The target is SKP1-like protein 1A from Ipomoea: MSSSGANDGEKMVRLRTNDGEEFEVAESVAALSQTIKFVVEDSSMGENSVIPLPKVDGETLAKILEYCEVHTAAGKTNAEKKEFDQKFVEVEQAELYVLLTAADYLAISELKEKLVRRVVDMIKGKTPEEIRKTFNMENDLSPEEEEEIRNENPWAL

The starting binder is a nanobody, numbered sequentially along its chain: QVQLQESGGGLVQAGGSLRLSCAASGRTSSIYAIGWFRQAPGKEREFVATVRLYAALRVYADFVKGRFTLSRDNAKNMVYLQMNSLKPEDTAVYYCGALLDELLSLKAEKYDYWGQGTQVTVSS

All structures and effects on binding described here are computed, and none is measured.

Trial 1 is R52H/L57I/L104F, and its predicted affinity comes out far behind the incumbent, which at this point is the starting design. In the binder's CDR2, R52 forms salt bridges with target E66 and E69, while L57 rests against target V25 and L65. L104, in CDR3, touches target A62. Histidine is shorter than arginine and mostly uncharged, so it is probably a poor partner for those glutamates. The variant has no reliable pose, though, and any of the three changes could be responsible.

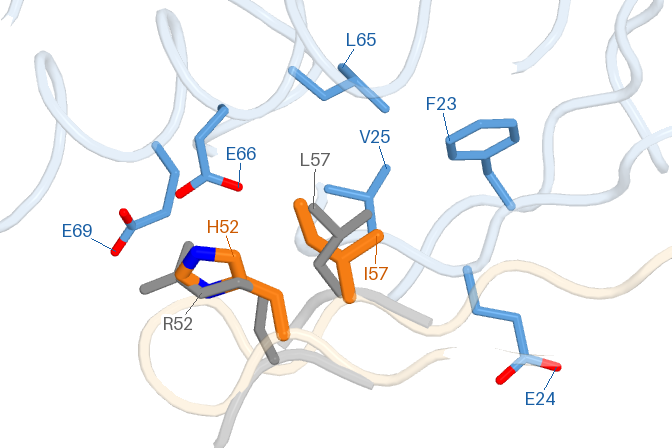
L57I and R52H laid onto the earlier design's pose near target V25, L65, E66 and E69, with old side chains gray, new ones orange and target residues blue. Throughout, dashed lines are the polar contacts of just the one model drawn; the text goes by what most predictions agree on, which may be fewer bonds.

Trial 2 is Y32Q/L104H/L106I. Next to the incumbent, it is predicted to bind much worse. Binder Y32, in CDR1, hydrogen bonds to target E66. Binder L106, in CDR3, lies against target E21, G58, E59 and A62, and its backbone hydrogen bonds to E59. Isoleucine branches closer to the backbone and may fit that spot badly, while histidine at 104 puts a polar ring beside the target's alanine. With no dependable placement of the variant, both explanations remain guesses.

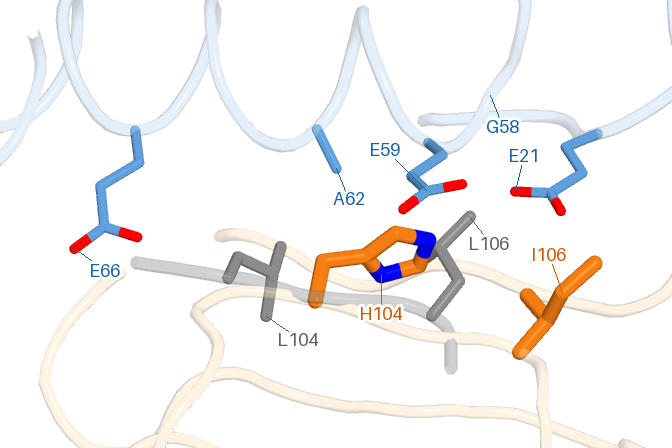
L104H and L106I with target E21, G58, E59, A62 and E66.

Trial 3, L57N/R58W, makes modelled binding deteriorate sharply. Binder R58 pairs backbone to backbone with E24, on a target strand, something tryptophan could in principle also do. Asparagine at 57, meanwhile, offers a polar amide to the hydrophobic target residues V25 and L65. That makes L57N my first suspect, but the changes are not separated and no convincing complex emerges.

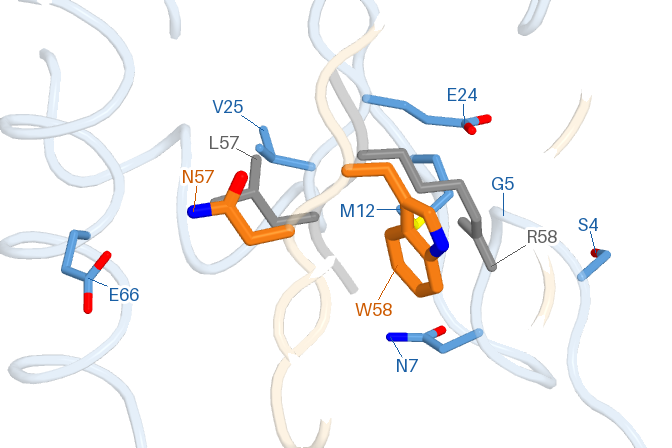
R58W and L57N with nearby target residues, including M12, E24, V25 and E66.

Trial 4 is R52Y/V59W, whose affinity declines in silico relative to the incumbent. Binder Y52 touches target E69, but the arginine's salt bridges are gone. Binder W59 keeps the valine's contact with target F23, hydrogen bonds to E21 and reaches G58, E59 and A62. This overlaps the area used by binder L106, which loses touch with E21. Binder R58 and Y60 add contacts with target E24, while binder A56 loses a backbone hydrogen bond to target A26. The extra surface apparently does not make up for the lost charge pairing or possible crowding.

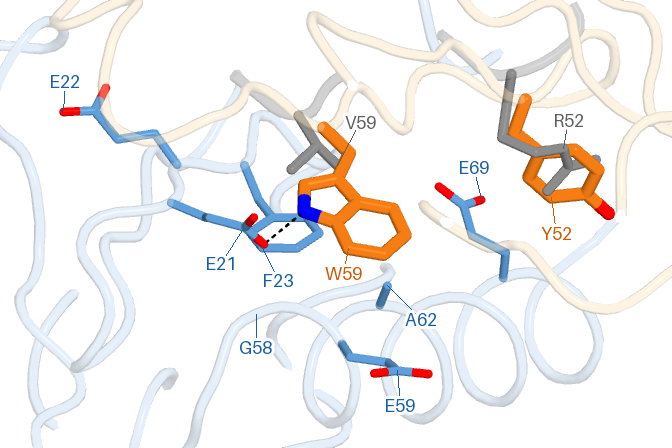
V59W and R52Y with target E21, F23, G58, E59, A62 and E69.

Trial 5 is the single change S105K, and its computed affinity falls far short of the incumbent's. Binder S105, in CDR3, hydrogen bonds to target E59. A lysine beside a glutamate sounds attractive, yet the model can no longer place the binder with any certainty. The likely lesson is that this site needs a short hydrogen-bonding group, and a charge at the end of a long chain cannot stand in for it.

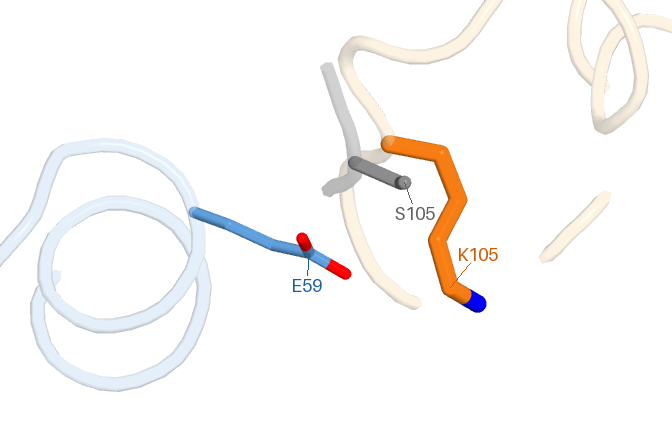
S105K beside target E59.

Trial 6 is I31V/Y54N. It is predicted to bind better than the incumbent and takes its place. Binder position 31, in CDR1, has no consistent target contact as either residue. Position 54, in CDR2, only grazes target E69 both before and after. The contacts do not explain this gain, and neither change can be credited alone.

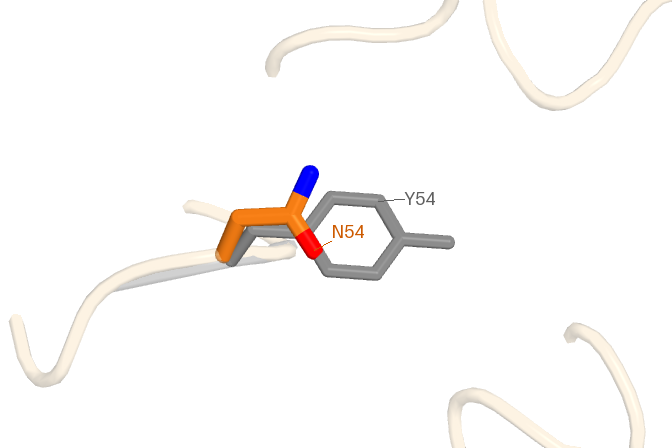
Y54N, with no target residue close enough to be drawn.

Trial 7, A55S, leaves predicted binding comparable, so the incumbent stays. The binder's alanine in CDR2 touches target E69, and serine turns that contact into a hydrogen bond. Binder L57 also reaches E69, but binder A56 loses its backbone hydrogen bond to target A26. These small gains and losses may simply cancel.

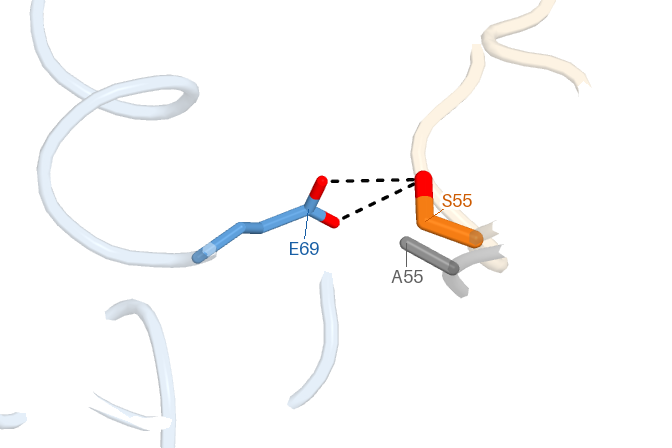
A55S beside target E69.

Trial 8 is R52F/L57Y/S105F. In silico, its affinity drops far below the incumbent's. Aromatic rings replace the binder's arginine at target E66 and E69, its leucine at V25 and L65, and its serine at E59. Phenylalanine can supply neither the salt bridges nor the hydroxyl, and tyrosine may be too bulky at 57. There is no trustworthy pose to help divide the blame.

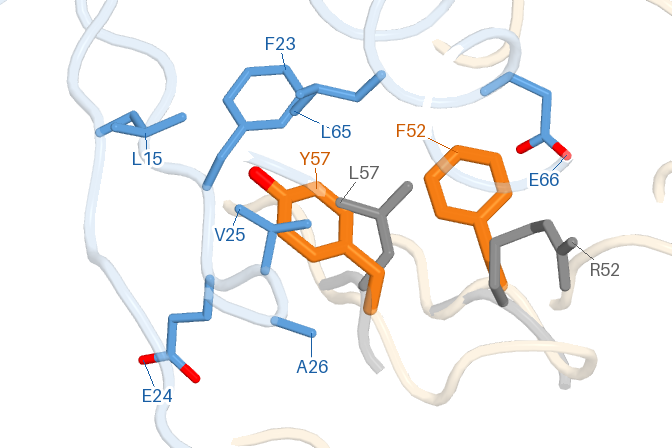
L57Y and R52F laid onto the earlier design's pose near target F23, V25, L65 and E66.

Trial 9 is Y32R, whose predicted affinity comes out ahead, making it the new incumbent. The binder's tyrosine packs against target E66 and hydrogen bonds to it, whereas the arginine holds no steady contact in this model. Binder L104 picks up packing and a backbone hydrogen bond with E66, and binder D101 loses a salt bridge to target K87. The gain belongs to this one change, but its mechanism is less clear. Positive charge near an acidic helix may help, as may the closer approach of CDR3.

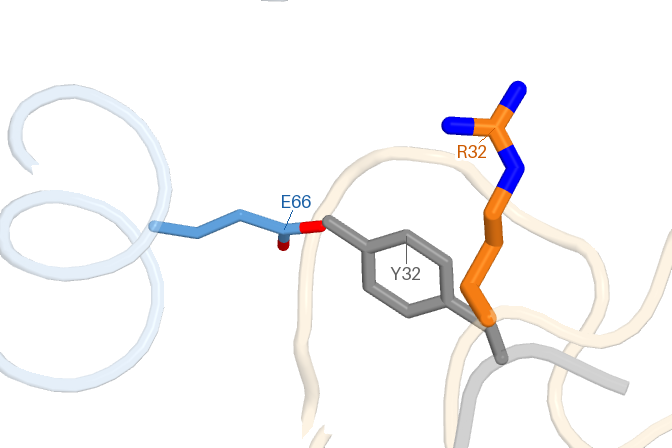
Y32R with target E66.

Trial 10 is A55S/L103I/K110R. Next to the incumbent, it is expected to bind better, and all three changes are carried forward. Binder S55 again hydrogen bonds to target E69. In CDR3, I103 keeps the leucine's hydrophobic packing against target K63, F84 and F88, and L106 gains contact with A62. Binder R110 ends up near target K63, a like charge with no obvious benefit. The backbone hydrogen bonds from binder A56 to target A26 and from binder L104 to target E66 disappear, as does a salt bridge between binder R58 and target E24. Since A55S alone was neutral, a subtly better fit at 103 is plausible, but nothing isolates it.

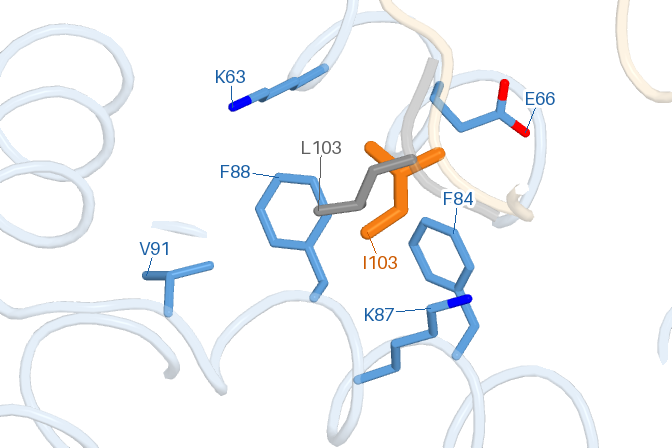
L103I with target K63, E66, F84, K87, F88 and V91.

Trial 11, L57I/I103D/L104K, makes computed binding deteriorate badly. Binder I57 still touches target V25, L65 and E69. D103, however, lets go of target K63, F84 and F88, and K104 lets go of A62 and E66. The whole pose shifts, with binder F47 no longer packing on target E21, nor binder R52 on E66, although new hydrogen bonds form to target E69 and E24. The likeliest cause is charging the two hydrophobic CDR3 positions, even with oppositely charged target residues nearby. A cost from L57I cannot be excluded.

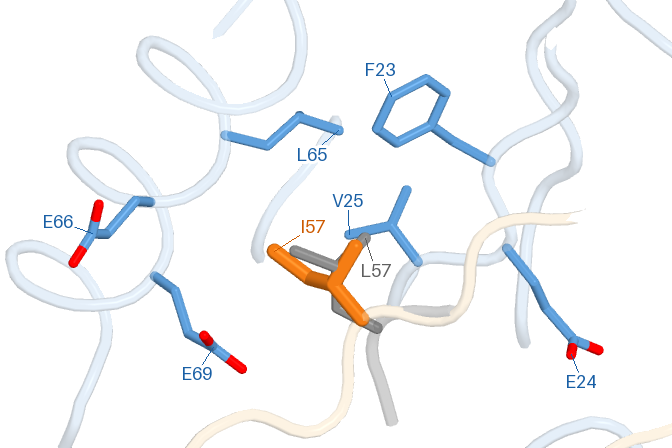
L57I with target F23, E24, V25, L65, E66 and E69.

Trial 12 is L57V/R110K, and its affinity in silico declines steeply from the incumbent's. The shorter binder V57 still touches target V25 but no longer reaches L65 or E69, and binder R52 also stops packing against E69. Binder K110 makes no lasting contact, and binder A61 gains a backbone hydrogen bond to target E21. Leucine at 57 seems to span the gap between the target's strand and helix, which valine is too short to do.

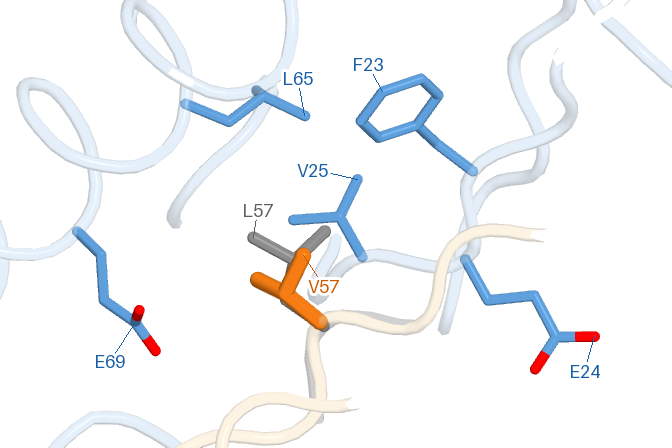
L57V with target F23, E24, V25, L65 and E69.

Trial 13 is A56Y/V59M, with a predicted affinity far behind the incumbent's. Binder Y56 keeps the alanine's contact with target M12 and adds packing and a hydrogen bond with D8. Binder M59 keeps target F23 and adds A62, and binder R58 recovers its salt bridge to target E24. Yet binder R52 loses its packing against target E69, and binder L106 its packing against E59. One or both larger side chains may be nudging these neighbors out of place.

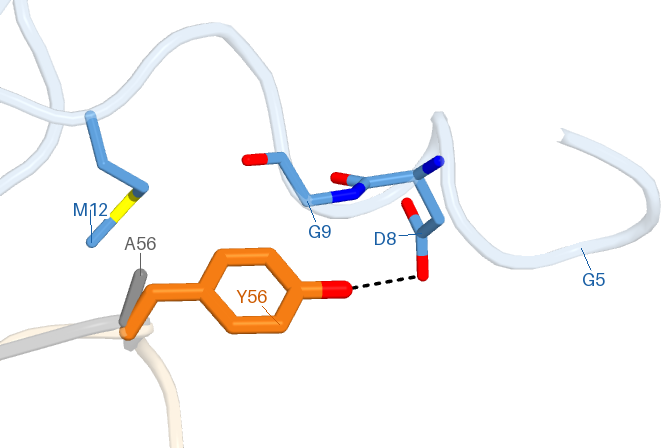
A56Y with target G5, D8, G9 and M12.

Trial 14 is A56V, predicted to bind about as well as the incumbent, which is retained. The binder's valine touches target A26 as well as M12, and the salt bridge from binder R58 to target E24 appears here too. Position 56 seems to have room for a slightly larger hydrophobic group, without any clear reward.

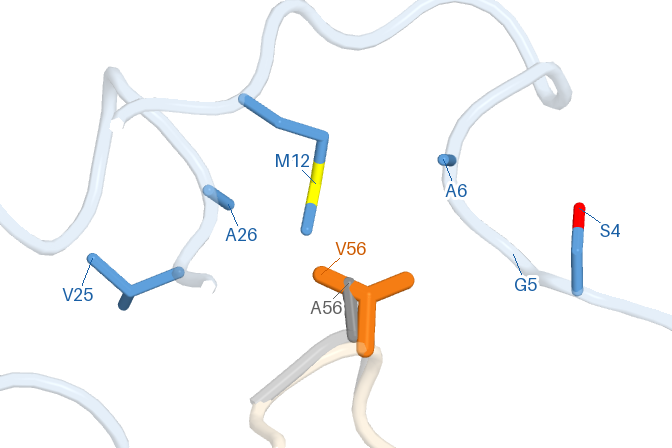
A56V with nearby target residues, including M12, V25 and A26.

Trial 15, D101W/R110K, keeps modelled binding at a similar level and is not adopted. In the binder's CDR3, the salt bridge from D101 to target K87 gives way to a backbone hydrogen bond from W101. Binder K110 and R32 are clear of the like charges on target K63 and K76, respectively, and binder L104 regains its backbone hydrogen bond to target E66. Unless the two changes offset each other, both positions are tolerant. That also points to L57V as the main problem in trial 12.

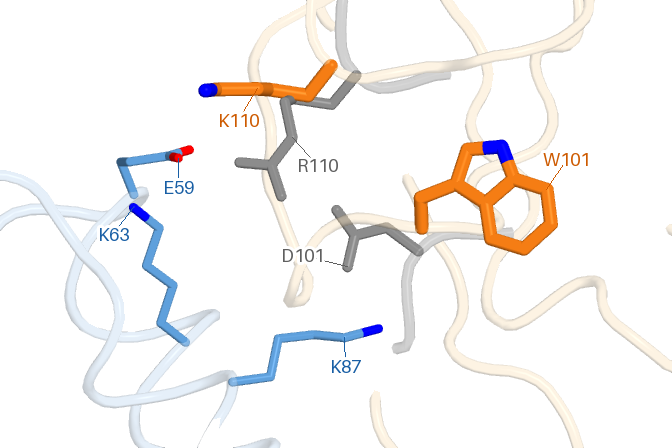
R110K and D101W with target E59, K63 and K87.

Trial 16 is A56K/L106A. In silico, its affinity falls well below the incumbent's. Alanine at binder position 106 removes most of the side chain lying against target E21, G58, E59 and A62, while lysine at 56 puts a long, charged group beside target M12. Losing the leucine looks costly, but the variant finds no credible pose and the two effects cannot be separated.

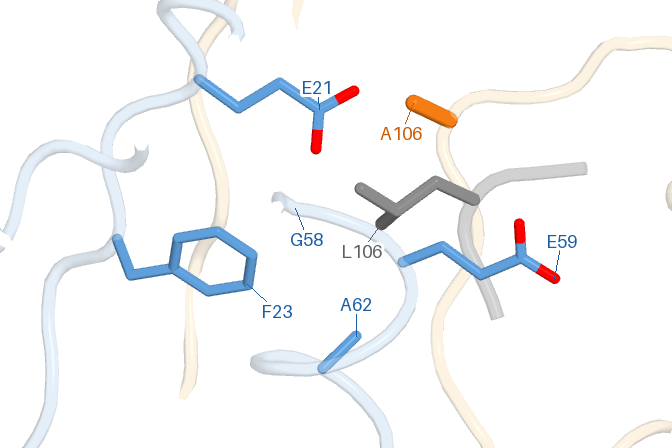
L106A with target E21, F23, G58, E59 and A62.

The best design overall is the one from trial 10, carrying I31V/Y32R/Y54N/A55S/L103I/K110R. It is predicted to bind far better than the starting nanobody, with a confidently modelled interface. In this final model, binder R32 does form a salt bridge with target E66, although it also sits near the like-charged K76.

Its sequence is: QVQLQESGGGLVQAGGSLRLSCAASGRTSSVRAIGWFRQAPGKEREFVATVRLNSALRVYADFVKGRFTLSRDNAKNMVYLQMNSLKPEDTAVYYCGALLDEILSLKAERYDYWGQGTQVTVSS

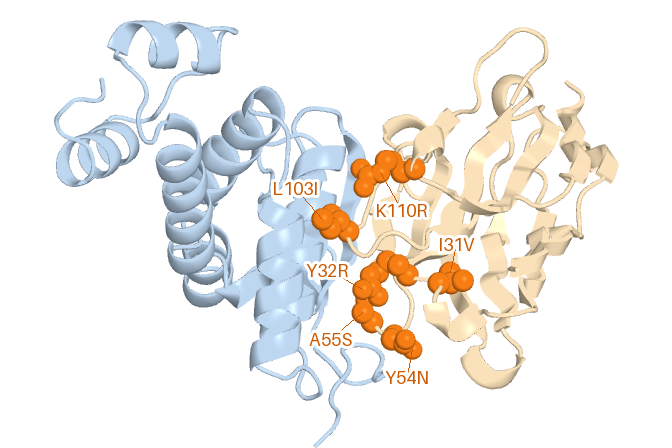
The whole final complex, with the target pale blue, the binder pale orange and the side chains that differ from the start as orange spheres.

For this target, the predictions favor a binder that grips both the strand around E21 to V25 and the helix from G58 to E69. Along the strand, binder R58 and Y60 pair through their backbones with target E24 and E22, while binder F47 covers E21 and a compact V59 covers F23. On the acidic helix, they favor arginines at binder positions 32 and 52 facing E66, with R52 also reaching E69, and a small serine at 105 for E59. Serine at 55 suits target E69 but brings no predicted gain alone.

The hydrophobic contacts appear to need closely matched shapes: leucine at binder position 57 between target V25 and L65, isoleucine or leucine at 103 against F84 and F88, leucine at 104 and 106 around A62, and alanine or valine at 56 beside M12. Binder positions 101 and 110 look more forgiving.

The predictions argue most directly against lysine at binder position 105. On the evidence of combined changes, they also discourage replacing R52, shortening L57 or L106, charging 103 and 104, and adding large side chains at 56 or 59, even where those make new contacts.